Mutating a minibinder against a Rhodocyclus XRE-family transcriptional regulator

Target, a transcriptional regulator with an XRE-family helix-turn-helix domain: MSSVHDRFPRLVRQLRKARGWSQEQLAEQADLNRSYVGEIERGTAAPSLQTAEKLAQALDLQLSALLAQCERSAQGAAAAHARRGVFDGYSLLSRAESKE

Starting binder, 94 residues: SEEEIIRRLARLLKQLARVLKQSASDDEEDIELVLEVFRSELESAERAARRHGFPDAIEELIALLYELVDAPGDAAEDIVSRAYRLLDKLRRQA

The predicted pose of the binder on its target:
């Protein structure tokens, strides 16, 4: 089972989406080319260590934390941990703003 | 500092809320990967808060964030609302 090569692109994509960023915004924050960010996220380009560090810094995370998660057997730990269930039909930020 | 811990928790809350809102349209394995990163970040923030002491509101905010990373189900909407109210309270005390 490949861990870092397969998981790093997927994790970067999700972390970007969690910030509400486009690939262009991530590229700007990481000082990288937008097309290259797209290739990295699709897994068609393997980033150098320097590029991976730029991505981690843009996401305000330690590169070591990203790599550690990629190296873990996330399937085993995640399967023992929980299932996914999210009830979604609202903007939760809009509810927090609607005061009392 | 306490302000820095509040800033870290606020960022985690915003990112968790976004991930949980979008999770039905994404690959479950990918969501699991990112939630594990957020859990690690929360554990780090908890350790930092321990070194500075635990104001009651910060401790409760951390507990709510742990509930969010553990897949809250139908409770997610309520937990996020409560977390934002605590965050507002903490920021107004400055």
């Amino acid at each position: 089972m490949s861990s870092v090569h397969d998981r790093f692109p997927r994790l970067v994509r999700q972390l970007r989406k969690a910030r509400g960023w486009s690939q262009e915004q991530l590229a700007e924050q990481a000082d990288l080319n937008r097309s290259y960010v797209g290739e990295i996220e699709r897994g068609t380009a393997a980033p150098s260590l320097q590029t991976a560090e730029k991505l981690a810094q843009a996401l305000d995370l330690q590169l070591s934390a990203l790599l550690a998660q990629c190296e873990r057997s996330a399937q085993g730990a995640a399967a023992a941990h929980a299932r996914r269930g999210v009830f979604d039909g609202y903007s939760l930020l809009s509810r927090a703003e609607s005061k009392e | 500092s306490e302000e820095e811990i509040i800033r870290r928790l606020a960022r985690l809350l915003k990112q968790l809320a976004r991930v949980l809102k979008q999770s039905a349209s994404d690959d479950e394995e990918d969501i699991e990967l990112v939630l594990e990163v957020f859990r690690s970040e929360l554990e780090s923030a908890e350790r930092a808060a321990r070194r500075h002491g635990f104001p009651d509101a910060i401790e409760e905010l951390i507990a709510l964030l742990y509930e969010l990373v553990d897949a809250p189900g139908d409770a997610a909407e309520d937990i996020v609302s409560r977390a934002y109210r605590l965050l507002d309270k903490l920021r107004r005390q400055a």

The site is mostly helical. On the target, Arg7, Arg10, Arg13 and Lys17 form a basic stretch beside a nonpolar patch of Leu11, Leu15, Ala18, Leu61 and Leu66, with Gln69, Arg72 and Ser73 nearby. The binder meets it mainly through its first two helices and the loop between them. All structures and binding outcomes here come from prediction, and none from experiment. Mutations are in the binder, and each mutant is compared with the incumbent, the best design so far.

Glu36 to Gly is predicted to improve binding. In helix 2, the glutamate lies against target Gln69, whereas glycine only grazes Gln69 and Arg72. The pose shifts, binder Val37 reaches target Leu66, and binder Ser40 hydrogen-bonds to Arg72. Removing the side chain may let the helix settle more snugly. This mutant becomes the incumbent.

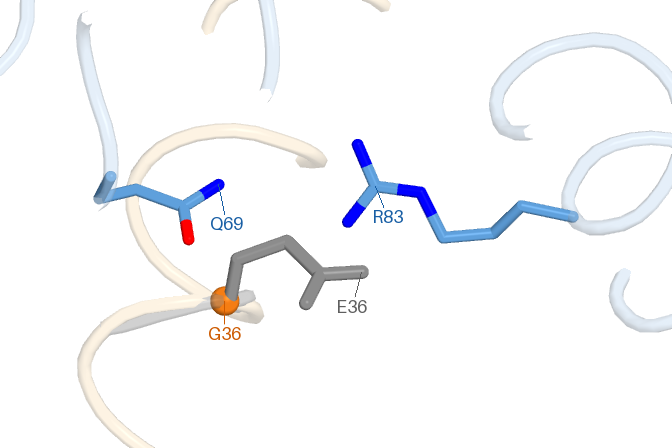
Glu36 to Gly near target Gln69 and Arg83, with the old binder overlaid on the new pose; old side chains are gray, new ones orange and target residues blue. Throughout, dashed lines are the polar contacts of just the one model drawn; the discussion ignores those that don't recur across predictions.

Asp26 to Glu with Glu32 to Arg ranks higher. In the loop, Asp26 forms a salt bridge with target Lys17; the longer glutamate keeps it, adds one to Arg13 and hydrogen-bonds to Gln14 as the pose adjusts. Position 32, in helix 2, only brushes target Gln69 either way. The extra reach at 26 is the likelier cause, though neither mutation is tested alone. Both join Gly36 in the incumbent.

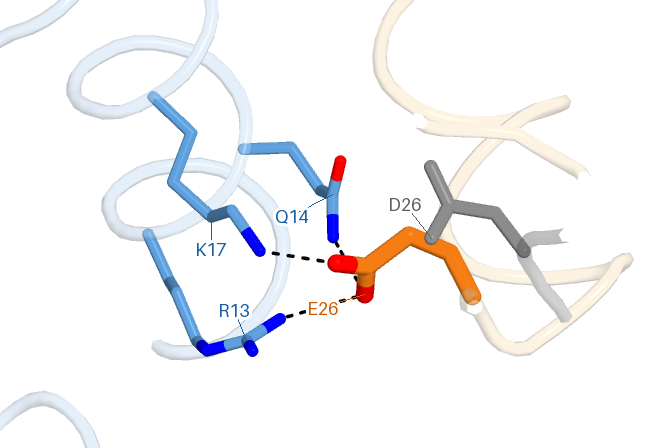
Asp26 to Glu, with target Arg13, Gln14 and Lys17.

Arg18 to Gln with Gly36 to Tyr is computed to be strongly unfavorable. From helix 1, Arg18 hydrogen-bonds to the backbone of target Ala18 and lies along Ala18, Arg19 and Gly20; glutamine keeps only the Ala18 contact. Tyr36 puts bulk back against target Gln69, the pose moves, and binder Leu33 loses its backbone hydrogen bond to Gln69. Either mutation could be responsible, and neither is kept.

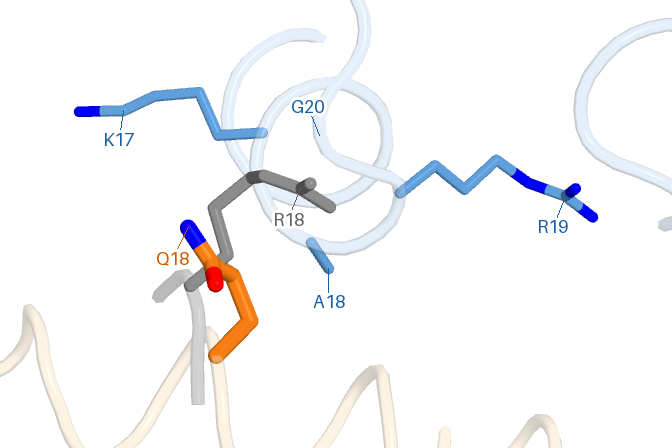
Arg18 to Gln, with target Lys17, Ala18, Arg19 and Gly20.

Asp70 to Asn leaves the ranking about the same. Neither residue at this helix 3 position contacts the target steadily. The backbone hydrogen bond from binder Leu33 to target Gln69 disappears here too, so it seems dispensable. The incumbent stays.

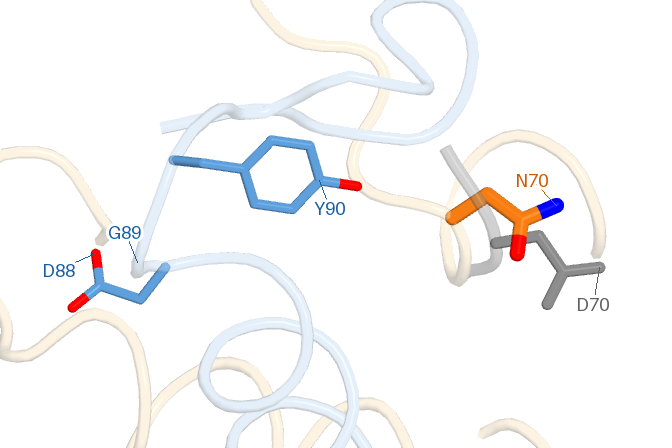
Asp70 to Asn, with target Asp88, Gly89 and Tyr90.

Gln15 to Ile with Asp30 to Glu ranks far lower. Gln15, in helix 1, rests on target Ala18, while the branched isoleucine only skims Ala18 and Arg19. In helix 2, Glu30 retains the aspartate's contacts with target Arg10 and Gln14, including the Arg10 salt bridge, and adds a bridge to Arg13 and a hydrogen bond to Gln14. The pose shifts, and these added polar contacts do not rescue the pair, which is dropped.

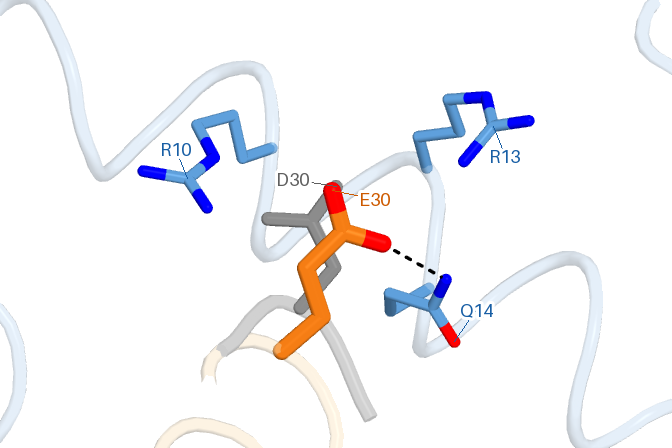
Asp30 to Glu, with target Arg10, Arg13 and Gln14.

Glu26 to Gly with Leu33 to Ile is predicted to impair binding severely. Glycine gives up the links to target Arg13, Gln14 and Lys17. Ile33, in helix 2, still meets target Arg7, Leu11 and Ser73 but lacks the backbone bond to Gln69. In the shifted pose, binder Arg11 presses against target Asp60, while binder Val34 leaves Leu15 and Phe38 leaves Ala18. Lost charge pairing and looser packing may both contribute. The incumbent stands.

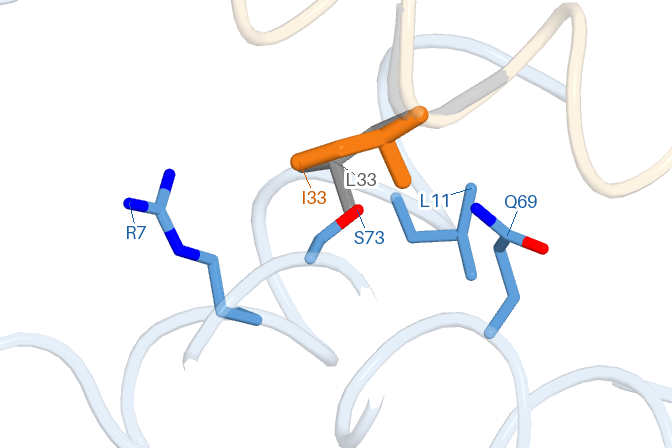
Leu33 to Ile, overlaid on the new pose, with target Arg7, Leu11, Gln69 and Ser73.

Arg8 to Lys makes no appreciable difference to predicted binding. The pose moves, but both side chains are basic and neither holds on to the target. Arg8 is retained.

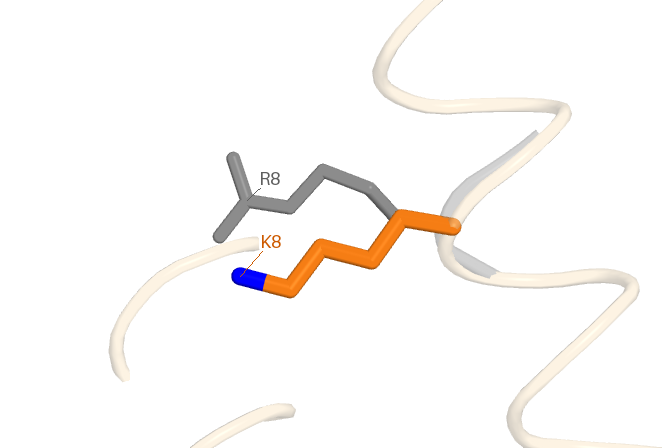
Arg8 to Lys, overlaid on the new pose, with no target residue close enough to draw.

Asp30 to Glu with Phe38 to Tyr is computed to be very unfavorable. Glu30 again gains target Arg13 and the Gln14 hydrogen bond, but binder Glu29 loses its salt bridge to Arg10. Tyr38, in helix 2, sits on target Leu15 and Ala18 as phenylalanine does, and its hydroxyl may suit that nonpolar spot poorly. Glu30 is now suspect, having appeared in both this pair and the Ile15 pair, but it is never isolated. Neither mutation is kept.

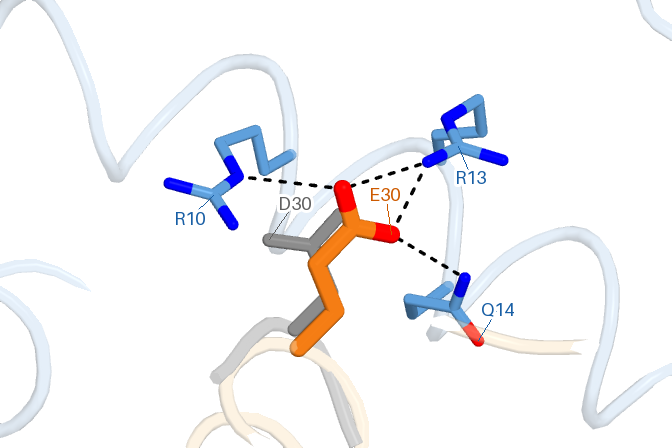
Asp30 to Glu in the Tyr38 mutant, with target Arg10, Arg13 and Gln14.

Arg32 to Gln with Asp70 to Asn ranks level with the incumbent, which stays. The pose shifts, but position 32 still only grazes target Gln69 and position 70 has no lasting contact. Arginine seems unnecessary at 32, which supports crediting Glu26 for the earlier gain.

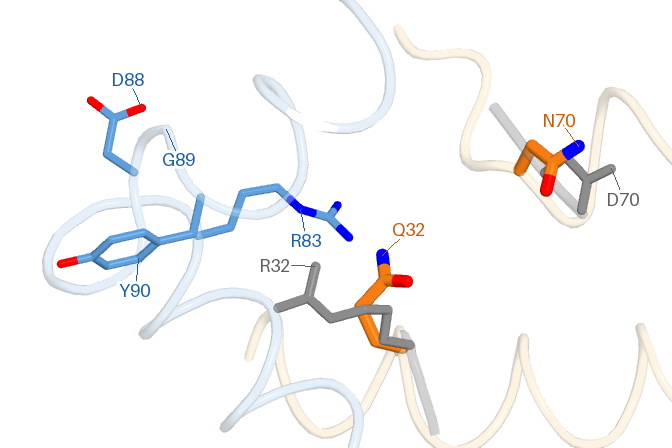
Arg32 to Gln and Asp70 to Asn, with target Arg83, Asp88, Gly89 and Tyr90.

With Glu26 to Gly and Leu33 to Gln, the binder ranks much lower. The loop again loses its hold on the basic stretch. Polar Gln33 keeps only target Ser73, giving up Arg7, Leu11 and Gln69, and binder Phe38 comes off target Ala18 as the pose moves. Gly26 is common to both mutants at 33, so the cost of replacing leucine alone is unknown. The pair is discarded.

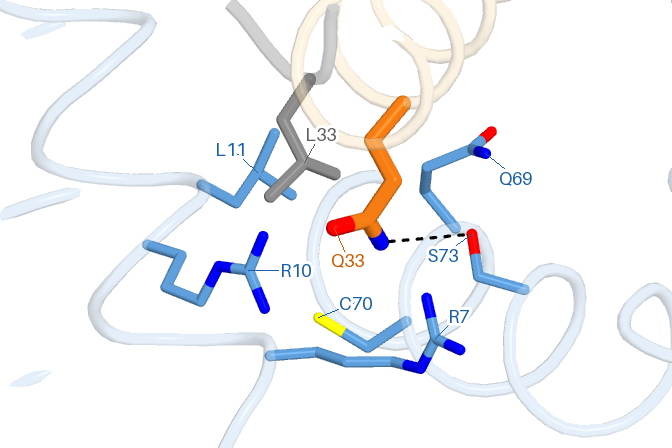
Leu33 to Gln, with target Arg7, Arg10, Leu11, Gln69, Cys70 and Ser73.

Arg18 to Leu with Asp30 to Thr is predicted to impair binding greatly. Leucine touches only target Ala18 and cannot donate arginine's hydrogen bond. Neutral Thr30 stays against target Arg10 and Gln14 without the salt bridge. The pose shifts: binder Arg11 leans on target Asp60, but binder Glu26 and Leu33 lose their hydrogen bonds and Phe38 leaves Ala18. Both mutations remove a polar anchor, so they may share the cost. The incumbent is unchanged.

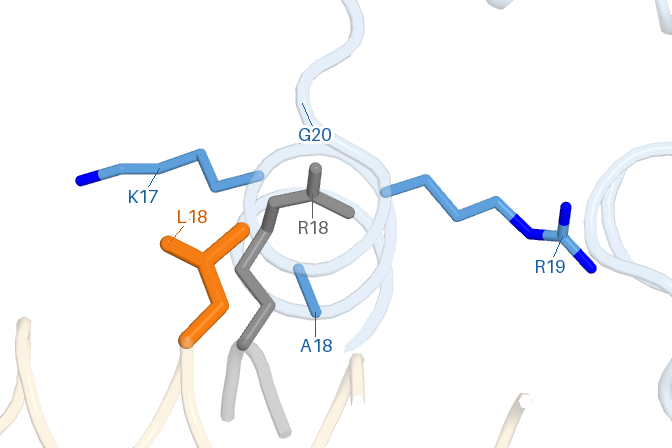
Arg18 to Leu, with target Lys17, Ala18, Arg19 and Gly20.

Gln22 to Ser is computed to be roughly neutral. This helix 1 glutamine only brushes target Lys17, so little is lost when serine, in a shifted pose, makes no steady contact. Gln22 stays.

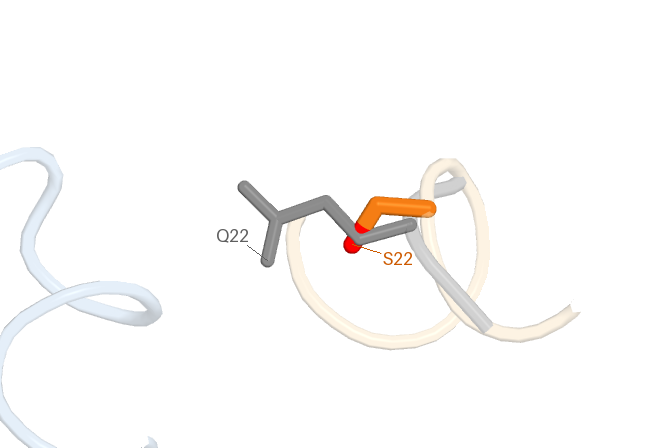
Gln22 to Ser, overlaid on the new pose, with no target residue in drawing range.

Glu43 to Asn with Asp70 to Asn ranks about the same and is not adopted. Neither position, in helices 2 and 3, engages the target before or after. The pose moves, and binder Leu33 loses its bond to target Gln69 and Val37 its contact with Leu66, at no evident cost.

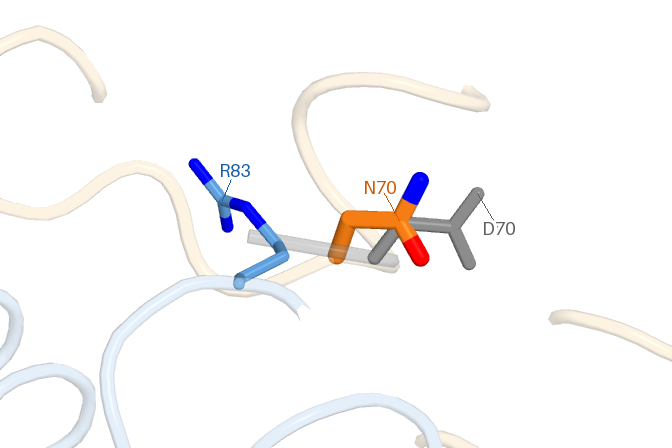
Asp70 to Asn in the Asn43 mutant, overlaid on the new pose, with target Arg83.

Gln22 to Glu leaves predicted binding essentially unchanged. The pose shifts and a glancing contact with target Lys17 becomes a salt bridge. It may add little because binder Glu26 already pairs with that lysine. The mutation is not kept.

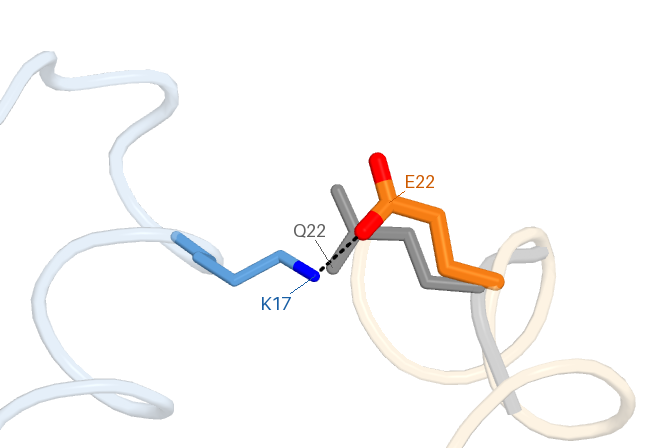
Gln22 to Glu, overlaid on the new pose, with target Lys17.

Val37 to Trp ranks alongside the incumbent. From helix 2, valine fits against target Leu11, Leu61, Leu66 and Gln69; the larger ring trades Leu11 for Leu15 and Ala65. In the new pose binder Leu33 gains target Arg10, but binder Arg11 loses its Asp60 salt bridge, Phe38 loses Leu15 and Glu41 loses Leu61. Gains and losses appear to cancel, and valine stays.

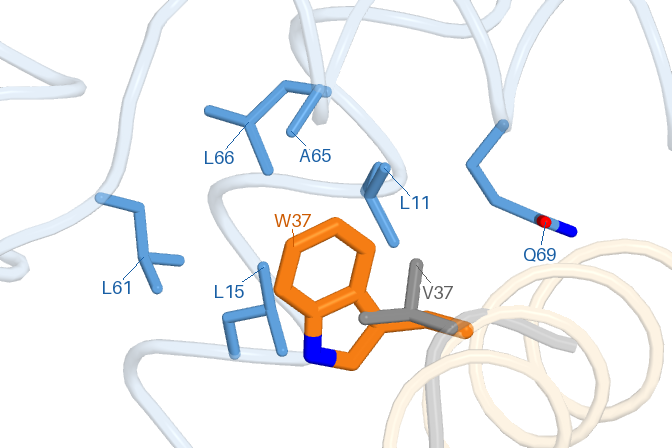
Val37 to Trp, overlaid on the new pose, with target Leu11, Leu15, Leu61, Ala65, Leu66 and Gln69.

Val19 to Ala with Arg39 to Gln has no clear effect on the ranking. Shortening residue 19 in helix 1 loosens its contact with target Ala18, while binder Gln22 gains a hydrogen bond to the backbone of target Lys17, perhaps compensating. Position 39, in helix 2, has no steady partner either way. Neither is carried forward.

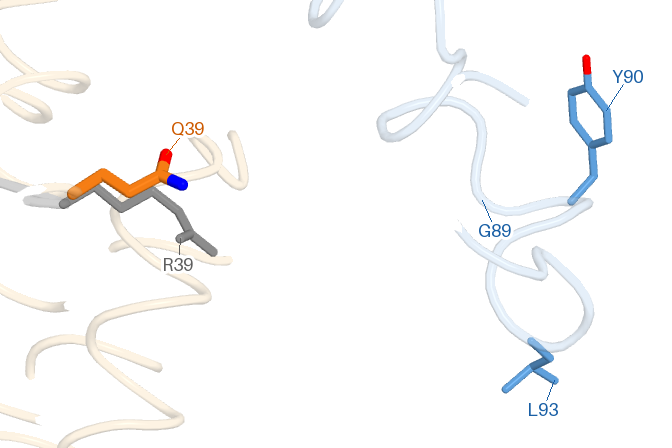
Arg39 to Gln, with target Gly89, Tyr90 and Leu93.

The best design is the incumbent carrying Asp26 to Glu, Glu32 to Arg and Glu36 to Gly. It ranks far higher than the start, with a confidently predicted interface.

Final binder: SEEEIIRRLARLLKQLARVLKQSASEDEEDIRLVLGVFRSELESAERAARRHGFPDAIEELIALLYELVDAPGDAAEDIVSRAYRLLDKLRRQA

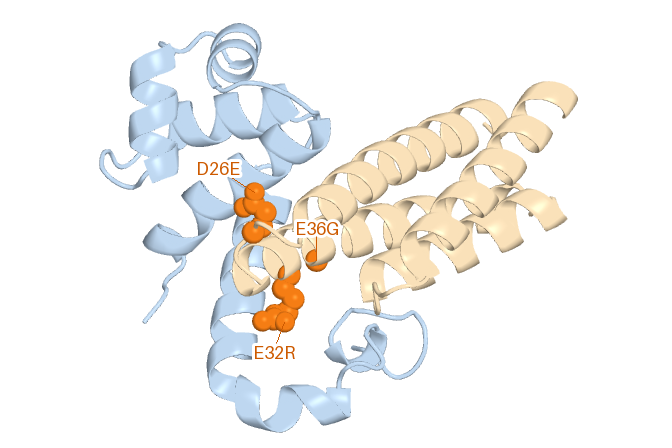
The final complex, target pale blue and binder pale orange, with side chains that differ from the start as orange spheres.

The predictions favor a binder with acids facing the target's basic stretch: a long glutamate at 26 for Arg13, Gln14 and Lys17, Glu29 for Arg7 and Arg10, and a short aspartate at 30 for Arg10. Nonpolar binder residues Leu33, Val34, Val37 and Phe38 cover the leucine-rich patch, and extra bulk at 37 brings no gain. Glycine at 36 is preferred to glutamate, apparently letting binder Ser40 reach target Arg72. In helix 1, Arg18 offers the reach and hydrogen bond donor for the target's Ala18 backbone, with Gln15 packed alongside and Arg11 paired with target Asp60.

Binder positions 8, 19, 22, 32, 39, 43 and 70 tolerate the substitutions tried. The predictions argue against glycine at 26 and against replacing Arg18 or Asp30, and they suggest caution with Ile15, Ile33, Gln33, Tyr36 and Tyr38, although all of this evidence comes from paired mutations. An added salt bridge alone is no guarantee of better predicted binding.